# Mutating a minibinder against a Bacteroidota acylphosphatase

An arginine projected from a helix of our target, an acylphosphatase from Bacteroidota, right beside a loop with exposed backbone. Facing it was a helical minibinder of 64 residues.

Target sequence: METISIIVSGLVQGVYYRQSTKEKALELGISGMVKNLPDGNVHIRATGTADQLEQLVQWCKQGPPHAKVKEVKVENEDMQVFMGFAILRN

Starting binder: SELMLFIAVEIIVLLIKKIKRNGGDPKAKKILRGIIEKNKEKAIKAGLTDYVTDFTDLLGHLSQ

The predicted pose of the binder on its target:
């Protein structure tokens, strides 16, 4: 189990990206969070196995049908435990 | 209230899934679109920008 931070850039807000990320993460057995950033990017923090996280990262490169993803930037983080997968607002 | 908007998002997600499983009935879509738009207006009036984005997301998703 490990934790990663994912920053998704492009046309990724207003296209159901956060909700689709939650649905995909739950399908994969990943816990964490997703939020919109003020700069127009989407920020994901995800905890899972290396295989689960790799699948999530590959999914992030396409996203939901109307997303136009330009870049997916991944960084390792210290291990963090989450309860389920949440959309954070504010 | 913000809690009411949160609950509305969760319920609307489930309703869209039900409509899509049942073949995308145009009458059901029209009714739900009106509900989403009403909640989006509430979010705008309350200054809750993330919820405005939520309801914008839901409108686009319903149209797919």
């Amino acid at each position: 189990m490990e934790t990663i931070s994912i920053i998704v850039s492009g046309l990724v807000q207003g296209v159901y990206y956060r909700q689709s990320t939650k649905e995909k993460a739950l399908e994969l057995g990943i816990s964490g969070m997703v939020k919109n950033l003020p700069d127009g990017n989407v920020h994901i923090r995800a905890t899972g196995t290396a295989d689960q996280l790799e699948q999530l990262v590959q999914w992030c490169k396409q996203g939901p049908p109307h997303a136009k993803v330009k870049e997916v930037k991944v960084e390792n983080e210290d291990m963090q435990v989450f309860m389920g997968f949440a959309i954070l607002r504010n | 209230s913000e809690l009411m908007l949160f609950i509305a998002v969760e319920i609307i997600v489930l309703l869209i899934k039900k409509i899509k499983r049942n073949g995308g009935d145009p009458k059901a879509k029209k009714i739900l679109r009106g509900i989403i738009e009403k909640n989006k207006e509430k979010a705008i009036k309350a200054g809750l920008t993330d919820y405005v984005t939520d309801f914008t997301d839901l409108l686009g998703h319903l149209s797919q």

Every structure and outcome here was inferred by computational prediction, not measured.

Initially, the binder's third helix lay against the target's Gly14–Tyr16 loop, Arg18 and Arg89, while its first helix met the target's Gln19 and Glu23. Each variant was built on, and compared with, the best binder so far, the baseline.

1. K17H+H61K changed Lys17, salt-bridged to the target's Glu23, and His61, which rested against its Tyr16. Predicted binding rose, and this became the baseline. His17 hydrogen-bonded to Glu23 and Lys61 still met Tyr16. With the same partners retained, the contacts did not explain the gain.

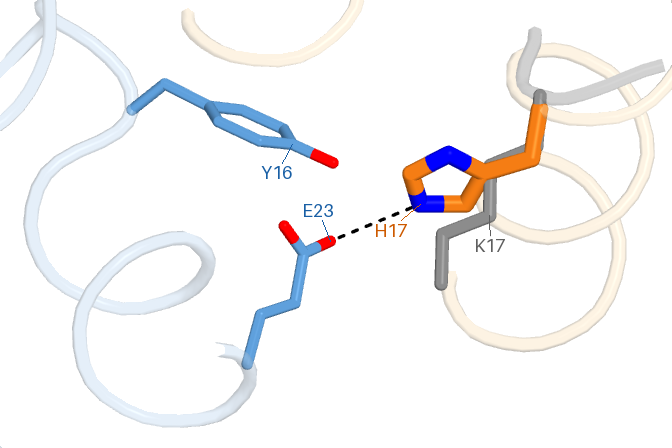
K17H with target Tyr16 and Glu23; old side chains are gray, new ones orange and target residues blue. These views use one predicted model apiece and draw its polar contacts as dashes; the discussion ignores those that don't recur across predictions.

2. E10Q+Q64F replaced Glu10, salt-bridged to target Lys22, and the terminal Gln64, which leaned on target His66. The pair seemed to hurt modelled binding badly. No reliable pose emerged; either the lost charge or the bulky ring could have been responsible.

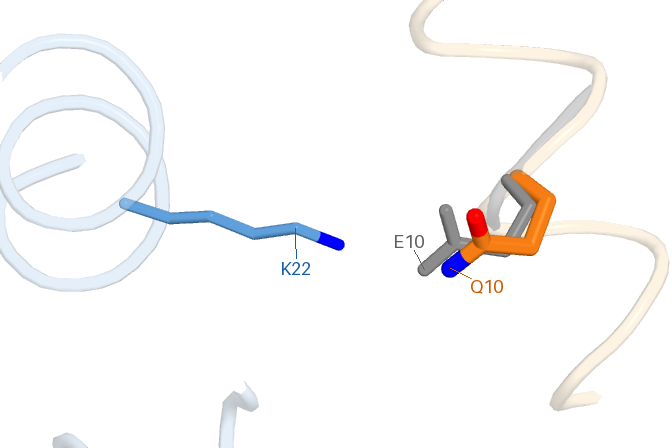
E10Q overlaid on the baseline pose, beside target Lys22.

3. K18E+T53N altered the binder's Lys18, which had no steady partner, and Thr53, which grazed target Gly14, Arg18 and Asn36. The variant was predicted to bind far worse and could not be placed confidently. Proximity made position 53 the likelier cause, though the charge reversal might have mattered.

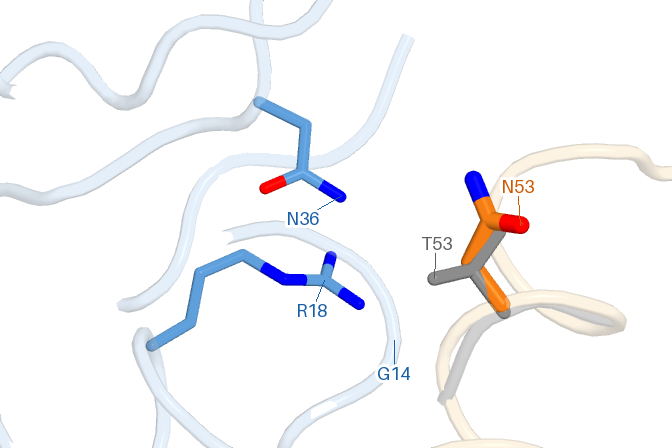
T53N with target Gly14, Arg18 and Asn36.

4. V13M+Q64M put methionines in place of Val13, against target Gln19, and Gln64, against target His66. Computed recognition was far poorer, with no dependable pose. Perhaps a long side chain did not fit where compact valine had sat.

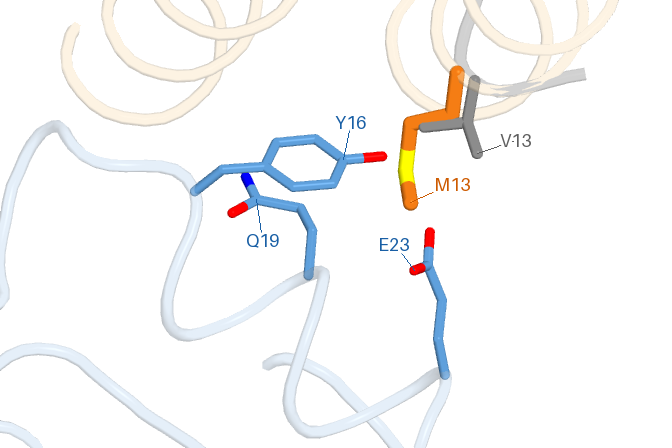
V13M with target Tyr16, Gln19 and Glu23.

5. K61F+Q64S changed the residues touching target Tyr16 and His66, and behaved as a weaker binder in the prediction. Both new side chains kept those partners, but the binder's Asp57 lost its hydrogen bond to the Tyr16 backbone, suggesting a shift against the loop.

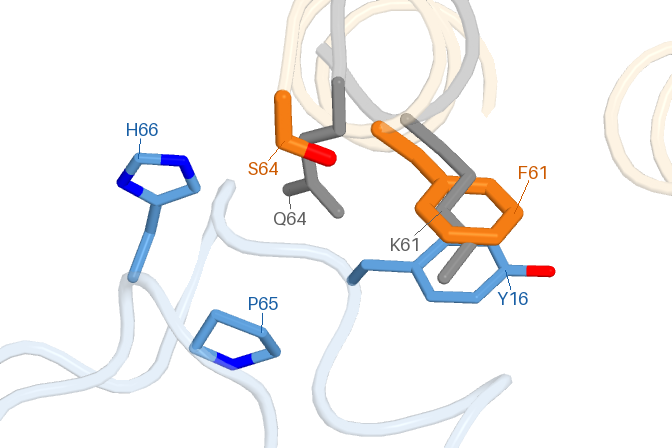
K61F+Q64S with target Tyr16, Pro65 and His66.

6. F6D+D50R replaced Phe6, which brushed target Arg89, and Asp50, which lay against Arg89 and hydrogen-bonded to the target's Asn90 backbone. Predicted binding dropped sharply, leaving the pose uncertain. A positive charge facing arginine was a plausible liability.

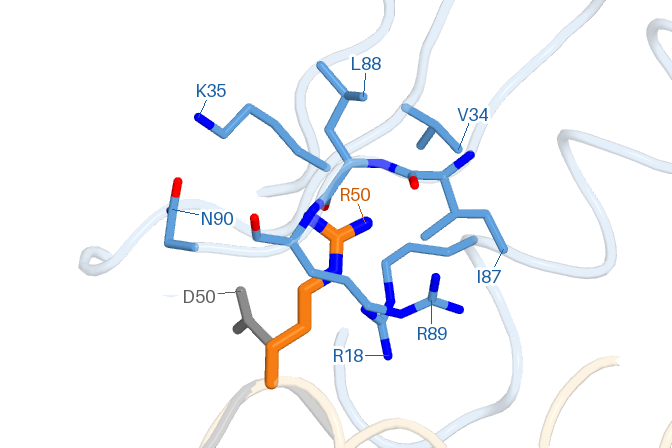
D50R overlaid on the baseline pose, near target Arg18, Arg89 and Asn90.

7. D50T+D57I removed Asp50 from beside target Arg89, along with Asp57, which hydrogen-bonded to the target's loop backbone and salt-bridged its Arg18. This seemed very damaging to modelled binding. No convincing complex formed, possibly because isoleucine's side chain cannot accept hydrogen bonds from backbone amides.

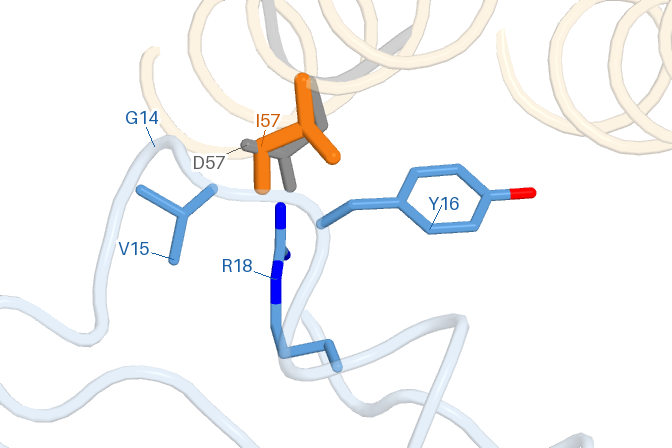
D57I overlaid on the baseline pose, with target Gly14–Tyr16 and Arg18.

8. F6M+D57N put methionine at the edge of target Arg89 and turned the loop-binding aspartate into a neutral amide. The variant was expected to bind far worse, and its placement was unresolved. Asparagine trades an acceptor oxygen for a donor group, which may have suited the backbone amides poorly.

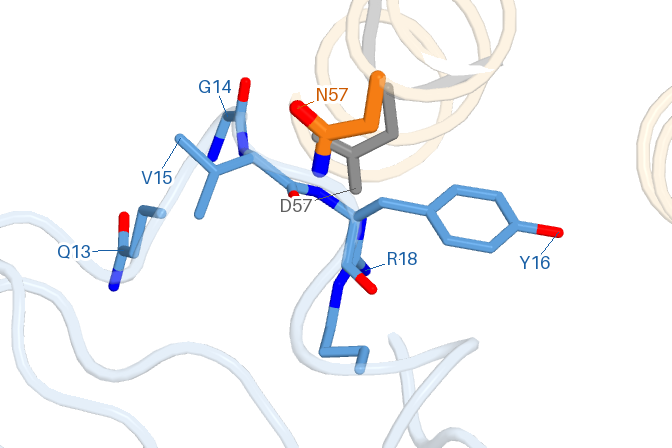
D57N overlaid on the baseline pose, with target Gln13–Tyr16 and Arg18.

9. D54Y+D57F put aromatic rings in place of Asp54, which bridged target Arg18 and Arg89, and the loop-binding Asp57. Predicted recognition was far poorer, with no trustworthy pose. The rings removed two negative charges and probably crowded this polar patch.

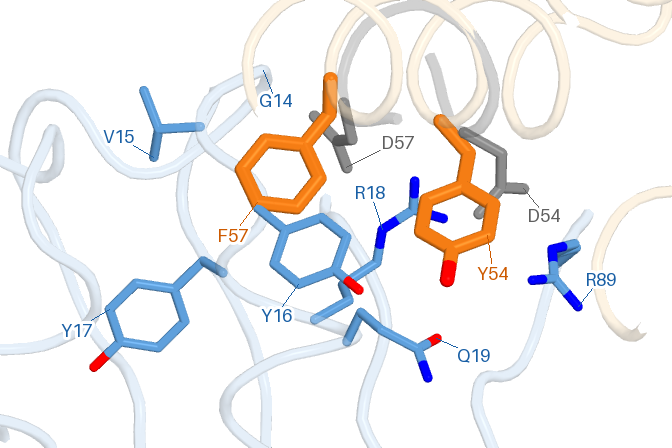
D54Y+D57F overlaid on the baseline pose, with target Gly14–Gln19 and Arg89.

10. G60V+Q64E changed Gly60, a third-helix residue without a steady partner, and Gln64, against target His66. It behaved as a greatly improved binder in the prediction and became the baseline. Val60 packed against target Val15 and His66, and Glu64 against target Pro65 and His66. The binder's Thr56 now reached target Gly14, while its Glu10 lost the salt bridge to target Lys22. Valine plausibly filled a gap, although neither mutation was tested alone.

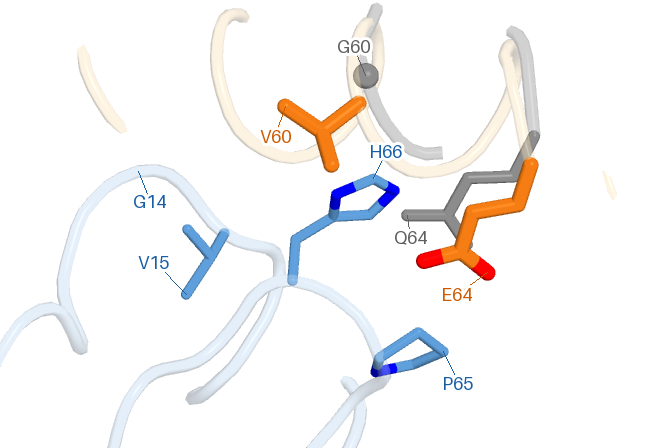
G60V+Q64E with target Gly14, Val15, Pro65 and His66.

11. D50H+D54L replaced both aspartates touching target Arg89, the second also paired with target Arg18. Computed binding fell steeply, and no pose was reliable. The two arginines were probably left short of negative partners.

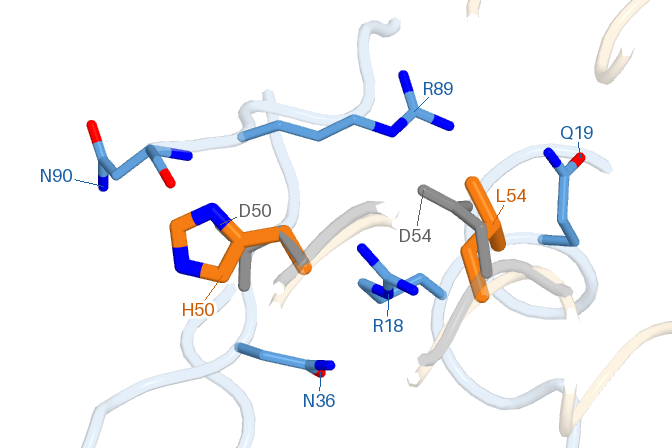
D50H+D54L overlaid on the baseline pose, with target Arg18, Arg89 and Asn90.

12. D50G+K61R removed the side chain meeting target Arg89 and Asn90, and exchanged the lysine on target Tyr16. Modelled binding seemed to suffer greatly. Arg61 kept the tyrosine contact, but Gly50 only skimmed target Arg18 and Arg89. Losing the aspartate's contacts, or loosening the helix with glycine, was the likelier cause.

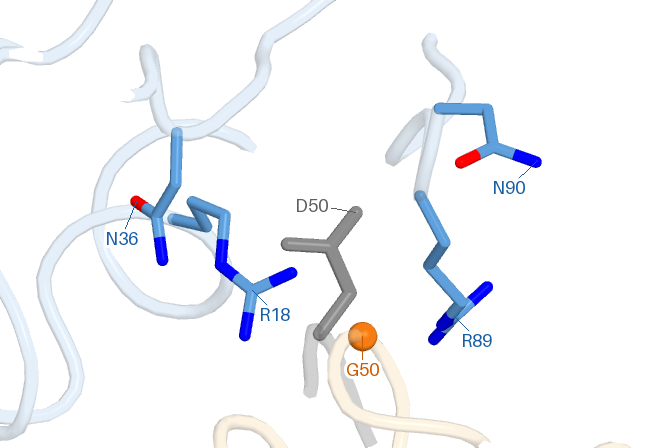
D50G with target Arg18, Asn36, Arg89 and Asn90.

13. D54L+E64H changed the aspartate between the target's arginines and the glutamate against its Pro65 and His66. The variant was predicted to bind far worse, without a settled pose. Leucine at 54 had now fared badly in two pairings, pointing toward the lost salt bridges.

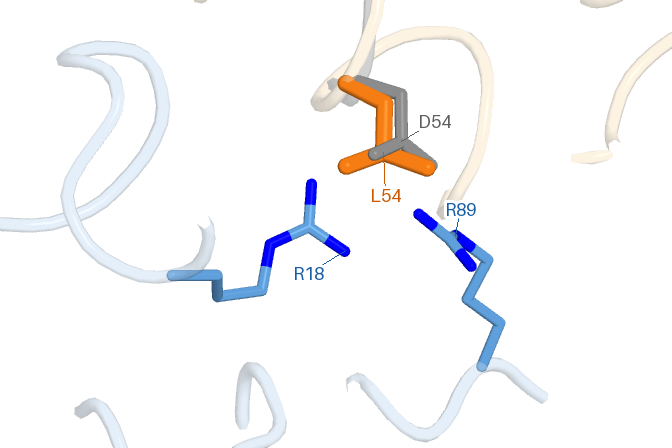
D54L overlaid on the baseline pose, with target Arg18 and Arg89.

14. F6E+Y51E placed acids where Phe6 had brushed target Arg89 and Tyr51 had packed against it. Computed recognition was far poorer, and the binder's position was uncertain. Extra negative charge apparently could not replace the rings, which may also have supported the binder's fold.

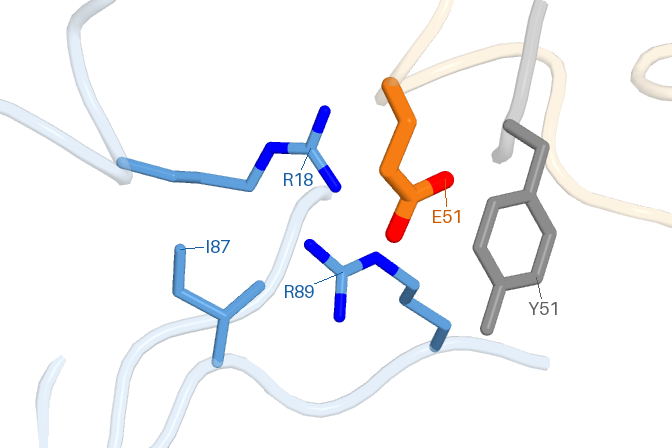
Y51E overlaid on the baseline pose, with target Arg18, Ile87 and Arg89.

15. T53H+D54E enlarged Thr53, lightly touching target Gly14, Arg18 and Asn36, and lengthened the arginine-bridging Asp54. It was modelled as a severely compromised binder. Glu54 kept both salt bridges, His53 grazed Arg18, and Asp50 gained packing against target Asn90. However, Thr56 and Val60 lost target Gly14 and Val15, respectively, as though added bulk had nudged the helix off the loop.

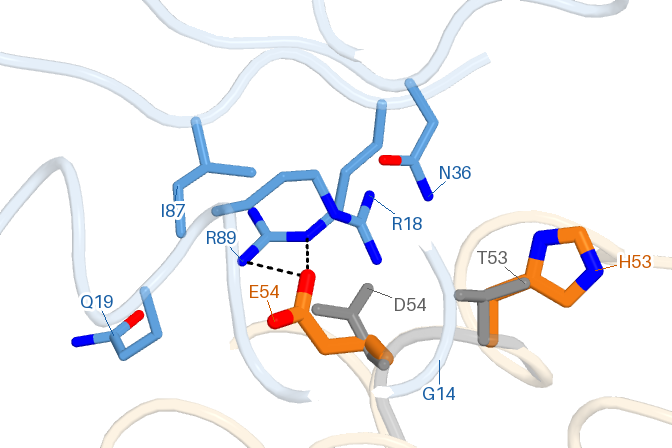
T53H+D54E with target Gly14, Arg18, Asn36 and Arg89.

16. D50N+D57E neutralized the aspartate at target Arg89 and Asn90, and lengthened the one at the loop. Predicted binding dropped. Asn50 hydrogen-bonded to the backbone of Arg89 instead of Asn90, and Glu57 kept all the aspartate's contacts. Thr56 and Val60 again lost target Gly14 and Val15, so the longer acid may have altered the spacing.

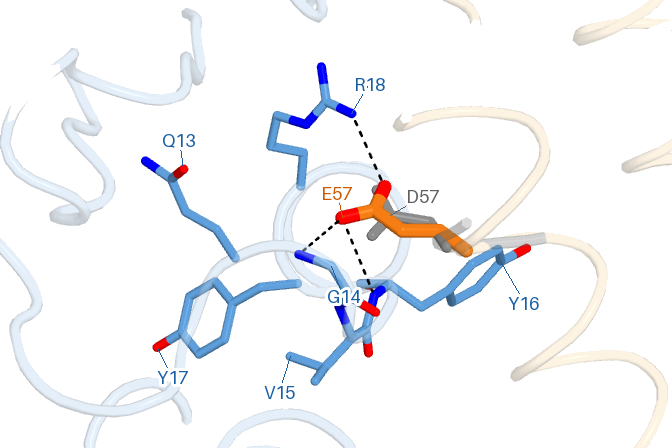
D57E with target Gln13 through Arg18.

17. T56L+K61L put leucines in place of Thr56, against target Gly14, and Lys61, against target Tyr16. This seemed to cost much of the modelled binding. Leu61 still met Tyr16, but Leu56 scarcely reached Gly14, and the binder's Leu58 lost Tyr16. The new shapes probably disturbed how the helix sat.

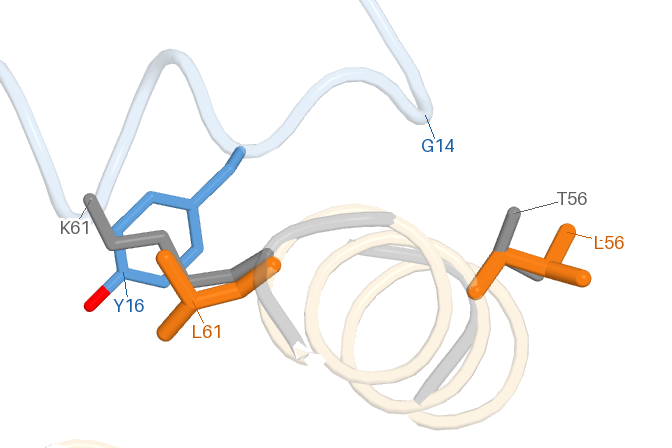
T56L+K61L with target Gly14 and Tyr16.

18. T53D+D54V moved the acid from position 54, between the target's arginines, to 53, where threonine had only grazed the target. The variant was expected to bind far worse and had no credible pose. One step along a helix turns a side chain about 100 degrees, so Asp53 probably could not substitute.

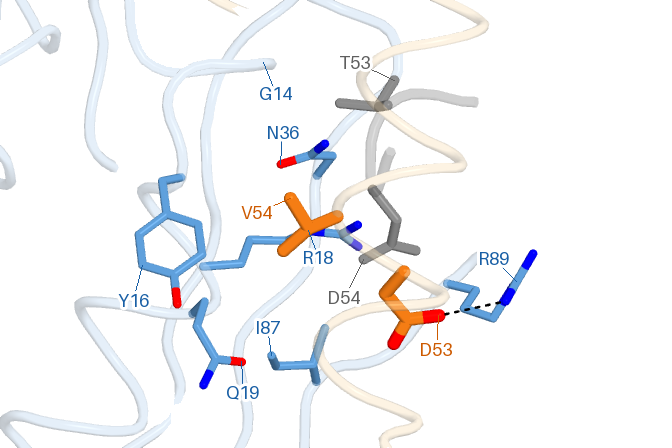
T53D+D54V with target Gly14, Arg18, Asn36 and Arg89.

19. F6L+D57S changed Phe6, at the fringe of target Arg89, and Asp57, which held the target's loop and Arg18. Predicted recognition was essentially intact, and the baseline stayed. Leu6 still brushed Arg89, and Ser57 kept hydrogen bonds to the target's Val15 and Tyr16 backbone. Asp50 gained a salt bridge and a backbone hydrogen bond with Arg18, perhaps compensating for the missing charge. Thr53 gained target Gln13, while Thr56 and Val60 lost target Gly14 and Val15.

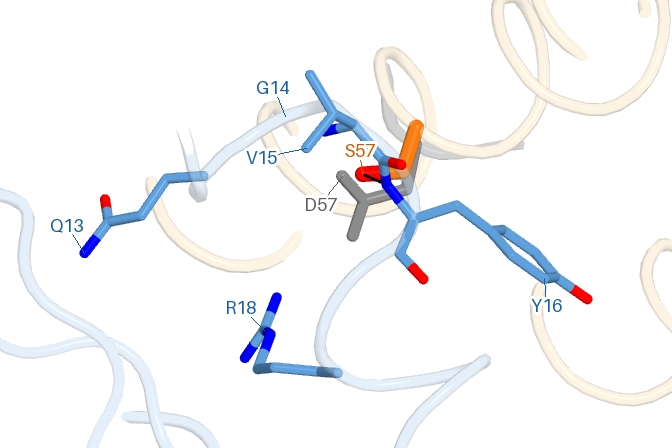
D57S with target Gln13–Tyr16 and Arg18.

The best design was therefore variant 10, carrying K17H+G60V+H61K+Q64E. It had a confidently modelled interface and was predicted to bind far better than the start.

Final binder: SELMLFIAVEIIVLLIHKIKRNGGDPKAKKILRGIIEKNKEKAIKAGLTDYVTDFTDLLVKLSE

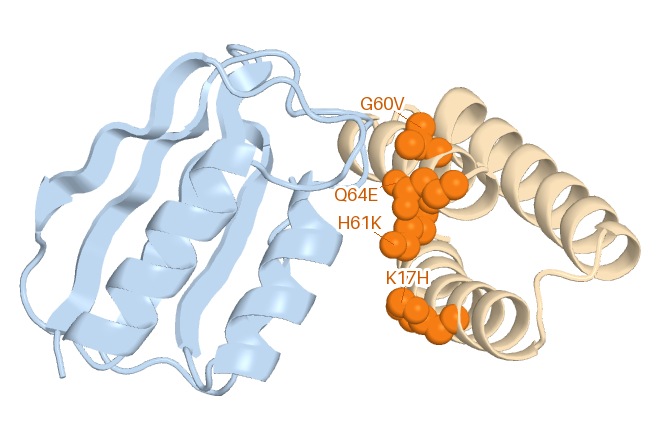
The final complex, with the target pale blue, the binder pale orange and side chains that differ from the start as orange spheres.

So what did this target want? Mutations always came in pairs, so the lessons for single positions remained inferences. The predictions favored short acids on the binder's third helix: Asp54 between target Arg18 and Arg89, and Asp50, alongside the aromatic Tyr51, against Arg89. Position 57 called for a compact hydrogen-bond acceptor facing the target's loop backbone. Aspartate served, and serine was tolerated in a variant where Asp50 took over the Arg18 salt bridge.

Around that polar center, the predictions favored close packing by modest side chains: Thr56 on target Gly14, Leu58 on target Tyr16, and Val60 on target Val15 and His66. The binder's Lys61 and Glu64 completed that end, while its Val13 and His17 met target Gln19 and Glu23. The predictions disfavored variants with hydrophobic residues at 54 or 57, asparagine at 57, replacements for Asp50, or larger side chains at 53 or 56. Even variants with glutamate at 54 or 57 lost ground with their salt bridges intact, suggesting that fit mattered as well as charge.